The target was the endoribonuclease YbeY from Similichlamydia, or possibly one domain of it. YbeY enzymes take part in ribosomal RNA maturation.

Target sequence: MLLVTVENSQRDLVLCFRDLPTLVKRVLREVRVSASSVTLYFADIESICQLHAQFFGDPFPTDCISFPLHDHCSPPFRCSLLGEIFICPRTAVDYAQEKGKDPYEEVLLYLVHGLLHLSGFEDQSSKGRDAMLLKQEKIVSILLEQNLTLKPKVRVETLSESFSLLRI

The site combined a helical surface, including D94, Y95, E98, Y110 and H113, with a loop stretch from D58 to D63. The binder was a nanobody, numbered here sequentially rather than by an antibody scheme.

Starting sequence: QVQLVESGGGLVQAGGSLRLSCGASGTTLRFNEMGWYRQASGKQRELVASISNVGITEYADSVKGRFTISRDNAKNTVYLQMNSLKPEDTAVYYCKAVFERLGDYDEYWGQGTQVTVSS

The two are predicted to dock like this:
Amino acid sequence: MLLVTVENSQRDLVLCFRDLPTLVKRVLREVRVSASSVTLYFADIESICQLHAQFFGDPFPTDCISFPLHDHCSPPFRCSLLGEIFICPRTAVDYAQEKGKDPYEEVLLYLVHGLLHLSGFEDQSSKGRDAMLLKQEKIVSILLEQNLTLKPKVRVETLSESFSLLRI
Amino acid sequence: QVQLVESGGGLVQAGGSLRLSCGASGTTLRFNEMGWYRQASGKQRELVASISNVGITEYADSVKGRFTISRDNAKNTVYLQMNSLKPEDTAVYYCKAVFERLGDYDEYWGQGTQVTVSS
Repeated sequence: MLLVTVENSQRDLVLCFRDLPTLVKRVLREVRVSASSVTLYFADIESICQLHAQFFGDPFPTDCISFPLHDHCSPPFRCSLLGEIFICPRTAVDYAQEKGKDPYEEVLLYLVHGLLHLSGFEDQSSKGRDAMLLKQEKIVSILLEQNLTLKPKVRVETLSESFSLLRI
Repeated sequence: QVQLVESGGGLVQAGGSLRLSCGASGTTLRFNEMGWYRQASGKQRELVASISNVGITEYADSVKGRFTISRDNAKNTVYLQMNSLKPEDTAVYYCKAVFERLGDYDEYWGQGTQVTVSS
């Protein structure tokens, strides 16, 4: 049984965590990894920059940071503690706004990217980067088809009240 | 389309000062690493200074204490204040912006501005 622990300390994007355990299990199944726990942090930009500086000597903002808590190099494997992922939704919102894309799909991509890193995928070589990109795109497509996202539910209101209440 | 335009170069006496500016269009710079590079005649381009989106800076040893990189996100502009200039600082100075996403890099360069320091 997988335990997904979530800490959310940011207010740049409203997130729904209802489907998050199912979402993570689906990703790990796709890459043939079994774990007992993973911890996900949704951090503001100041916090992710501080972590980046503290642990990597690089104060530049980033989309996500992954800390594996096991020594496996590639799937398939089983472990107790998969690791920790810090995700910056502000980075996703800003990118999506600039490119005319959906910020919820961008945050989803960051989460999948982080889970692949915890699963032993690497993107330092060109071959590894190409393999990781392909896997990310496939998994995101599967998750979107199954409506496994971080998007909040929309409450339907009568049309006489306001159109703005139909958006999230 | 991202465009970077440098300005503020020119001729200056040794010991003098110049302030270079790099303005951007087609993107916001608030999330980019920004850098100043220089290329002297017949030499390879070298890093002079860089600044993160949160204001953390790095400098080449040859310019530490004399040059200061800064950014003004409201004006979408990065600056290089160059003090105590030496003839060895003579070069074309280029602005660079780096956009990084999920291990992929996009980098953009300006056309450069000439700085000439006379003895």

All structures and outcomes here were computed, and none was checked by experiment. Each mutant was built on the best design so far, called the reference, and compared with it. The starting nanobody could not be placed reliably on the target, so its contacts were unknown.

The first mutant combined V to A at position 54 in CDR2 with F to M at position 99 and L to I at position 102 in CDR3. The set was predicted to be damaging. Placement remained uncertain, and no single mutation could be blamed.

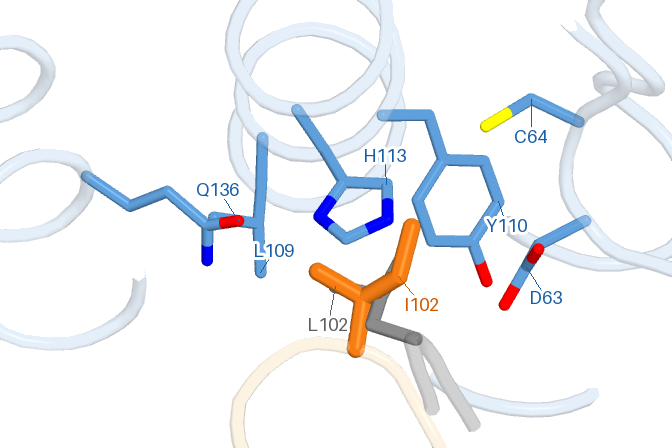
L to I at position 102 near target D63, L109, Y110 and H113, with the old side chain gray, the new one orange and target residues blue. Here and below, any dashes link polar atoms that lie close in one sampled model; the text counts only contacts that most of the models share.

Changing D to W at position 104 replaced a small CDR3 acid with a large aromatic group. The prediction was that this was damaging, with no dependable pose to show why.

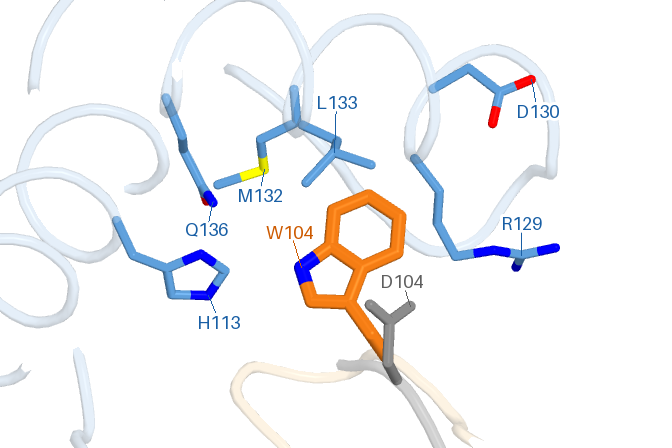
D to W at position 104, with target H113, R129 and L133.

R to K at position 101 kept a positive charge in CDR3 but removed the guanidinium group. Conservative as it was, the mutation was predicted to be damaging, and the binding mode stayed unresolved.

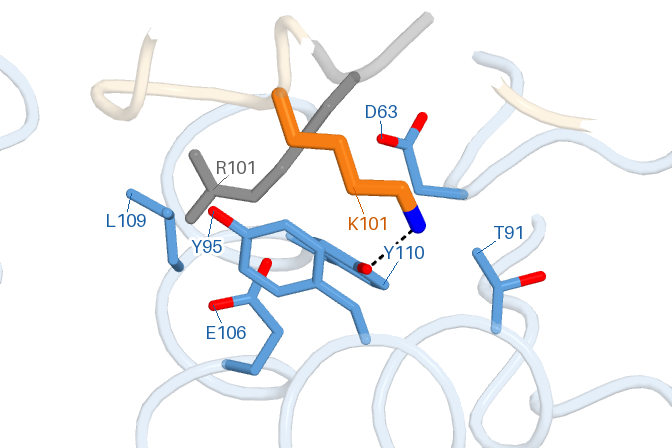
R to K at position 101, with target Y95, E106 and Y110.

In CDR1, F to Y at position 31 added a hydroxyl to the ring. This too was predicted to be damaging, and no partner for the hydroxyl could be assigned.

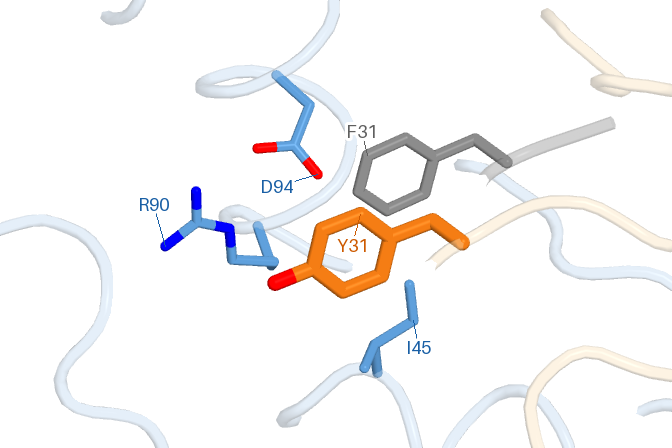
F to Y at position 31, with target I45, R90 and D94.

G to E at position 103 put an acidic side chain at a flexible point in CDR3. A damaging effect was predicted. Restricting the backbone may have mattered, but the pose was too uncertain to tell.

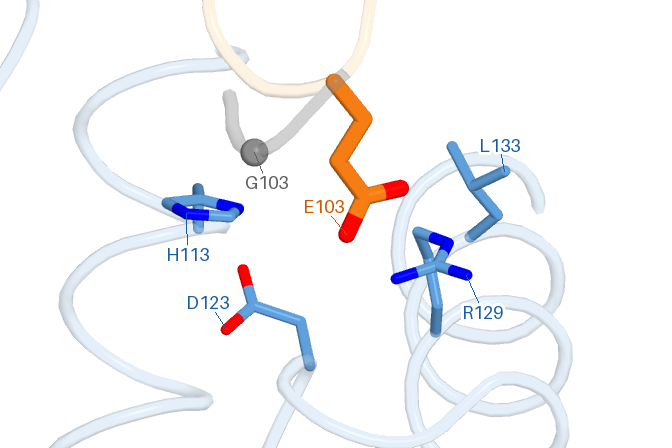
G to E at position 103, with target H113, D123 and R129.

R to I at position 101 exchanged the long, charged side chain for a branched hydrocarbon. Like lysine, isoleucine was predicted to be damaging and left the nanobody without a settled position.

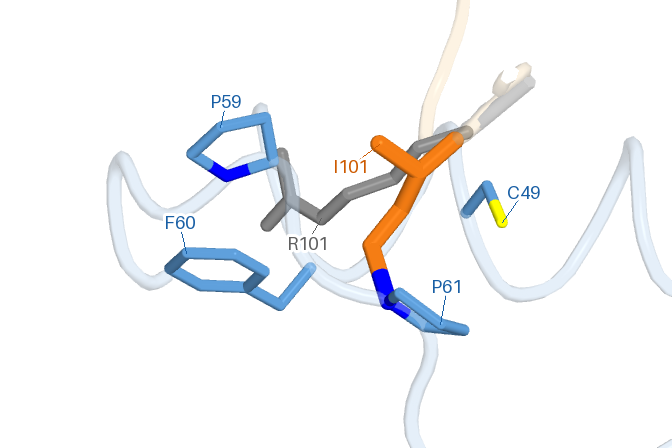
R to I at position 101, with target P59, F60 and P61 and the old binder laid onto the new pose.

G to W at position 26 introduced a bulky ring at the start of CDR1. It was predicted to be advantageous, and this mutant became the reference. The complex could now be modelled with confidence, yet W26 made no consistent contact with the target. Its effect may have been indirect, perhaps through the shape of the loop.

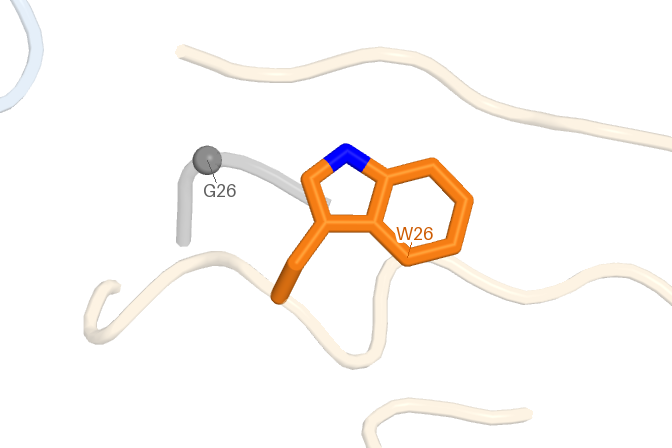
G to W at position 26, with the old binder laid onto the new pose and no target residue close enough to draw.

L to I at position 102 was then tried alone. The leucine lay against target D63, L109, Y110 and H113, and its backbone formed a hydrogen bond with D63. The swap was predicted to be damaging. Isoleucine kept all these contacts, so they did not explain the result, although branching nearer the backbone may have fitted the pocket less well.

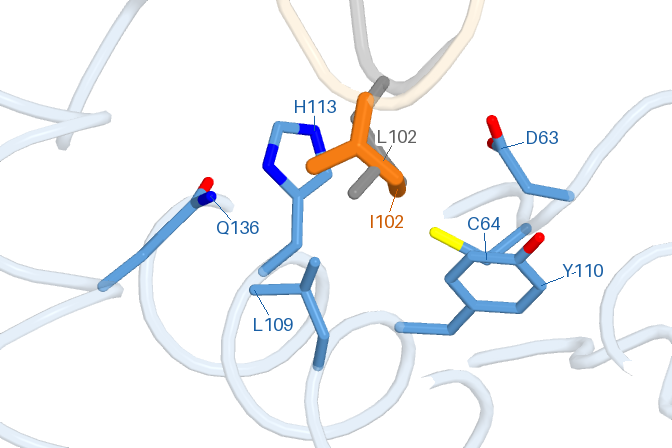
L to I at position 102, with target D63, L109, Y110 and H113.

L to P at position 102 placed a rigid ring in the same pocket. Proline was also predicted to be damaging. It touched the same residues, but its backbone bonded to target Q136 instead of D63, consistent with proline having no amide hydrogen to donate. New hydrogen bonds from binder R101 and D106 to target Y95, and a salt bridge from D106 to target K99, apparently did not compensate.

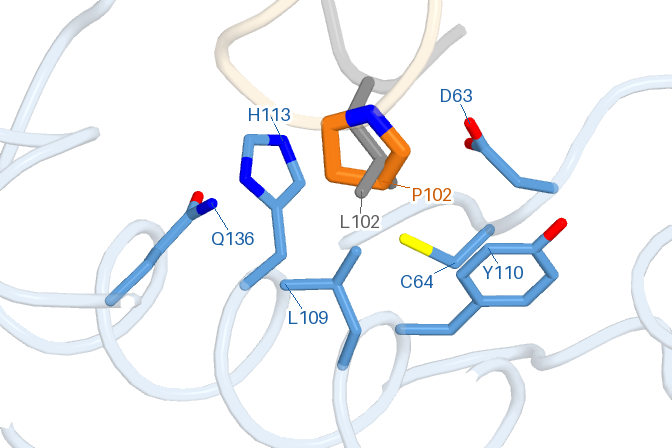
L to P at position 102, with target D63, Y110, H113 and Q136.

L to D at position 29 altered a CDR1 residue that rested on target Y95 and E98. The mutation was predicted to be damaging, and the pose became unreliable. Aspartate probably removed useful nonpolar surface while bringing negative charge toward target D94 and E98.

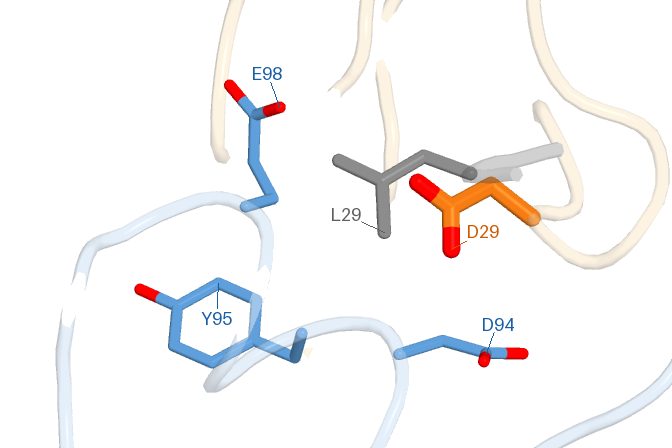
L to D at position 29, with target D94, Y95 and E98.

N to G at position 53 removed a CDR2 side chain that leaned on target F60. The prediction was advantageous, and the mutation was kept. Glycine only grazed F60, but binder T28 gained a hydrogen bond to the backbone of target D94, and binder R30 reached target I45, though close to the similarly charged R90. The extra room or flexibility may have let CDR1 settle differently.

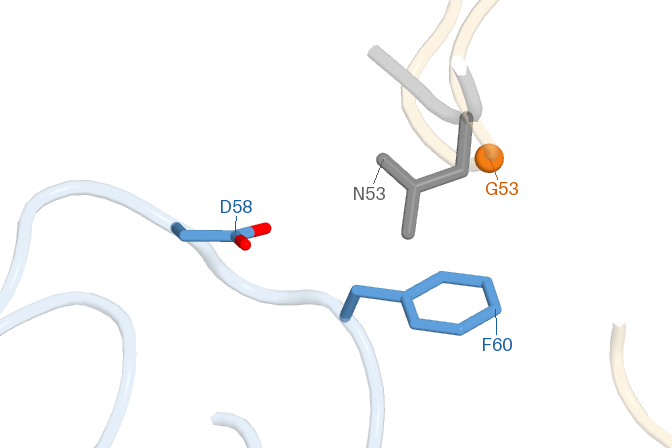
N to G at position 53, with target D58 and F60.

T to L at position 28 replaced the threonine that touched target D94 and bonded to its backbone. This was predicted to be strongly advantageous, giving a new reference. L28 lay against D94 and Q97, and the backbones of binder residues 27 and 28 formed hydrogen bonds with E98. Binder W26 now touched E98, and L29 reached D94. Broader packing and backbone bonding along this helix seemed to outweigh the losses, which included the side-chain bonds of both threonines and the contacts of binder V2 with E98 and R30 with I45.

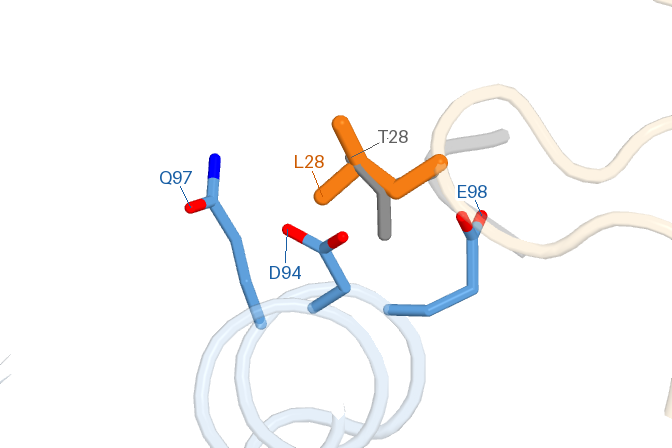
T to L at position 28, with target D94, Q97 and E98.

L to I at position 102 was repeated in this background, where leucine still filled its pocket and bonded to target D63. Here the mutation was predicted to be severely damaging. Local contacts were again unchanged, but binder L29 lost its backbone bond to target E98, while binder N32 and V54 left target F60 and P59. Despite other new contacts with target E98 and K99, this suggested that a small change in the pocket could unsettle the other loops.

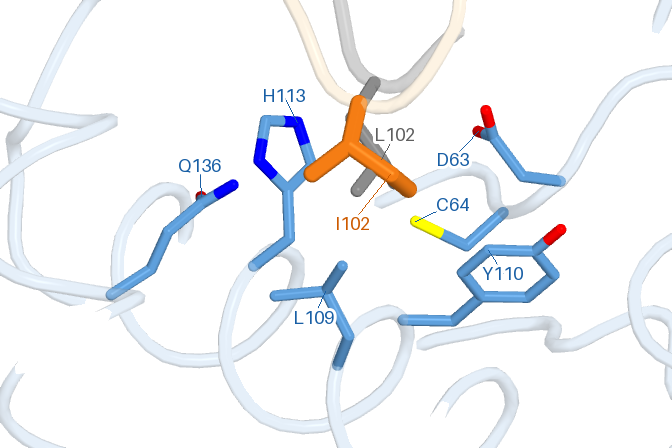
L to I at position 102, with target D63, L109, Y110 and H113.

W to Y at position 26 reduced the ring that rested on target E98. The smaller residue was predicted to be damaging. Tyrosine hardly reached E98, binder T27 and L29 lost their backbone bonds to it, and L29 left D94. Binder R30 gained contact with P61 and a salt bridge to D94, while approaching R90. Tryptophan probably supported the CDR1 arrangement better than either tyrosine or glycine.

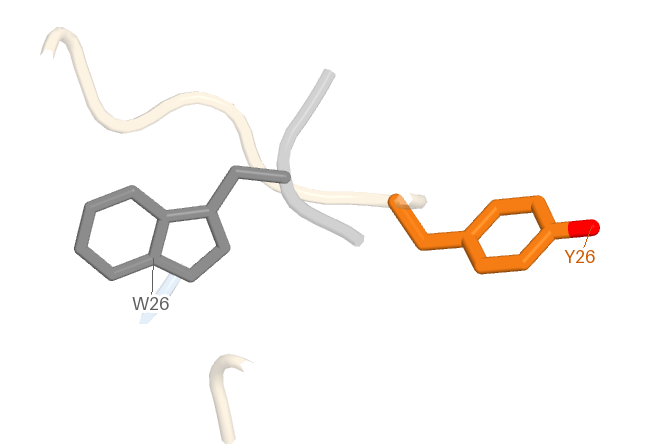
W to Y at position 26, with the old binder laid onto the new pose and no target residue close enough to draw.

Another mutant joined R to S at position 30, F to R at position 99 and L to I at position 102. In the reference, R30 brushed target F60, F99 lay on Y95 and L102 occupied its pocket. The combination was predicted to be highly damaging, and no reliable pose survived. Isoleucine had been costly alone, so the effects of the other mutations could not be judged.

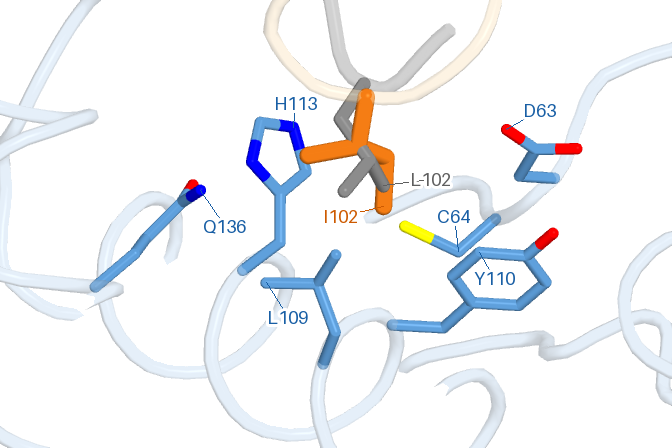
L to I at position 102, with target D63, L109, Y110 and H113.

R to G at position 101 removed a side chain that lay along target Y95 and formed a salt bridge with E106. A severely damaging effect was predicted, and the complex lost its defined arrangement. Together with the lysine and isoleucine mutants, this suggested that arginine's reach and guanidinium group mattered beyond charge or bulk alone.

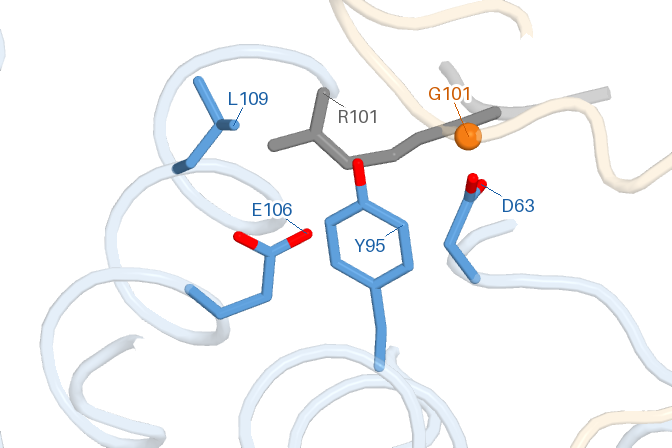
R to G at position 101, with target Y95, E106 and L109.

L to R at position 29, F to P at position 99 and Y to L at position 108 were made together. L29 had covered target D94, Y95 and E98 and bonded to E98 through its backbone, F99 had touched Y95, and Y108 had skimmed K99. The mutant was predicted to be very damaging and could not be placed with confidence. Disrupted packing around Y95 was a plausible cause, though no mutation was isolated.

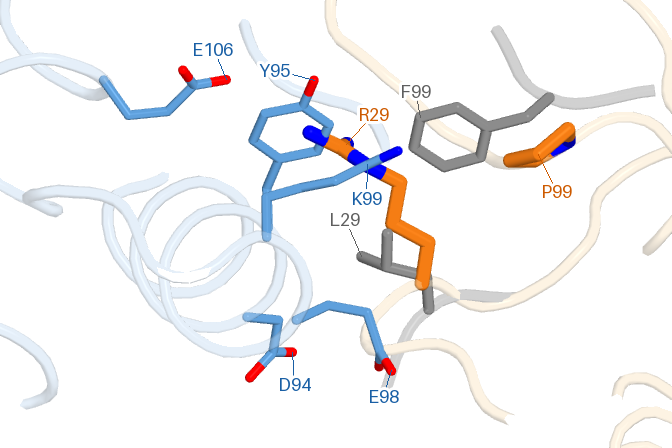
L to R at position 29 and F to P at position 99, with target D94, Y95 and E98 and the mutant laid onto the earlier design's pose.

F to L at position 31, N to K at position 32 and D to E at position 104 were also combined. F31 had scarcely met target F60, N32 had rested on it, and D104 had formed a salt bridge with target R129. Together the mutations were predicted to be advantageous, and they were retained. L31 remained marginal, while K32 kept the F60 contact and added a salt bridge to D58. E104 lost the salt bridge but lay against R129 and L133. Binder L28 gained packing on E98, and R30 on P61, again near R90. The new charge pair and wider packing may have helped, but the credit could not be divided.

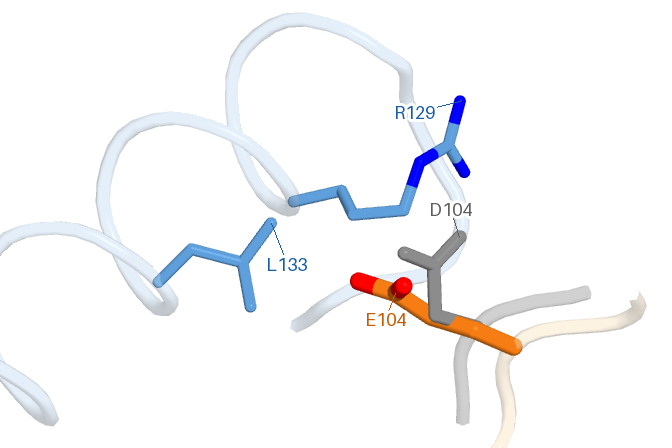
D to E at position 104, with target R129 and L133.

This mutant was the best overall, with a confidently modelled interface predicted to be far better than the start. It carried W26, L28, L31, K32, G53 and E104.

Final sequence: QVQLVESGGGLVQAGGSLRLSCGASWTLLRLKEMGWYRQASGKQRELVASISGVGITEYADSVKGRFTISRDNAKNTVYLQMNSLKPEDTAVYYCKAVFERLGEYDEYWGQGTQVTVSS

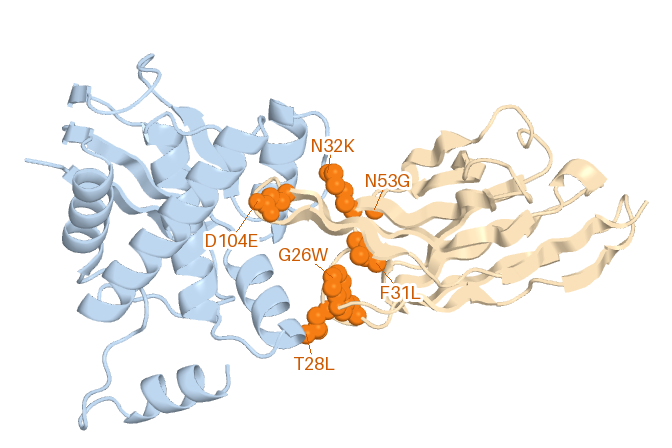
The whole final complex, with the target pale blue, the binder pale orange and side chains that differ from the start as orange spheres.

The predictions favored a binder that gripped the target helix from D94 to E98 with CDR1, using tryptophan at position 26, leucines at 28 and 29, and backbone hydrogen bonds to E98. In CDR3 they favored arginine at 101, spanning target Y95 and E106, and leucine at 102, filling the pocket of D63, L109, Y110 and H113. Glycine was preferred to asparagine at 53. Supporting contacts, not tested individually in this pose, came from binder F99 on Y95, V54 on P59 and F60, E104 on R129 and L133, and salt bridges from R30 to D94 and K32 to D58. The changes to avoid were a smaller residue at 26, an acid at 29, and replacement of R101 or L102, even by their closest chemical relatives.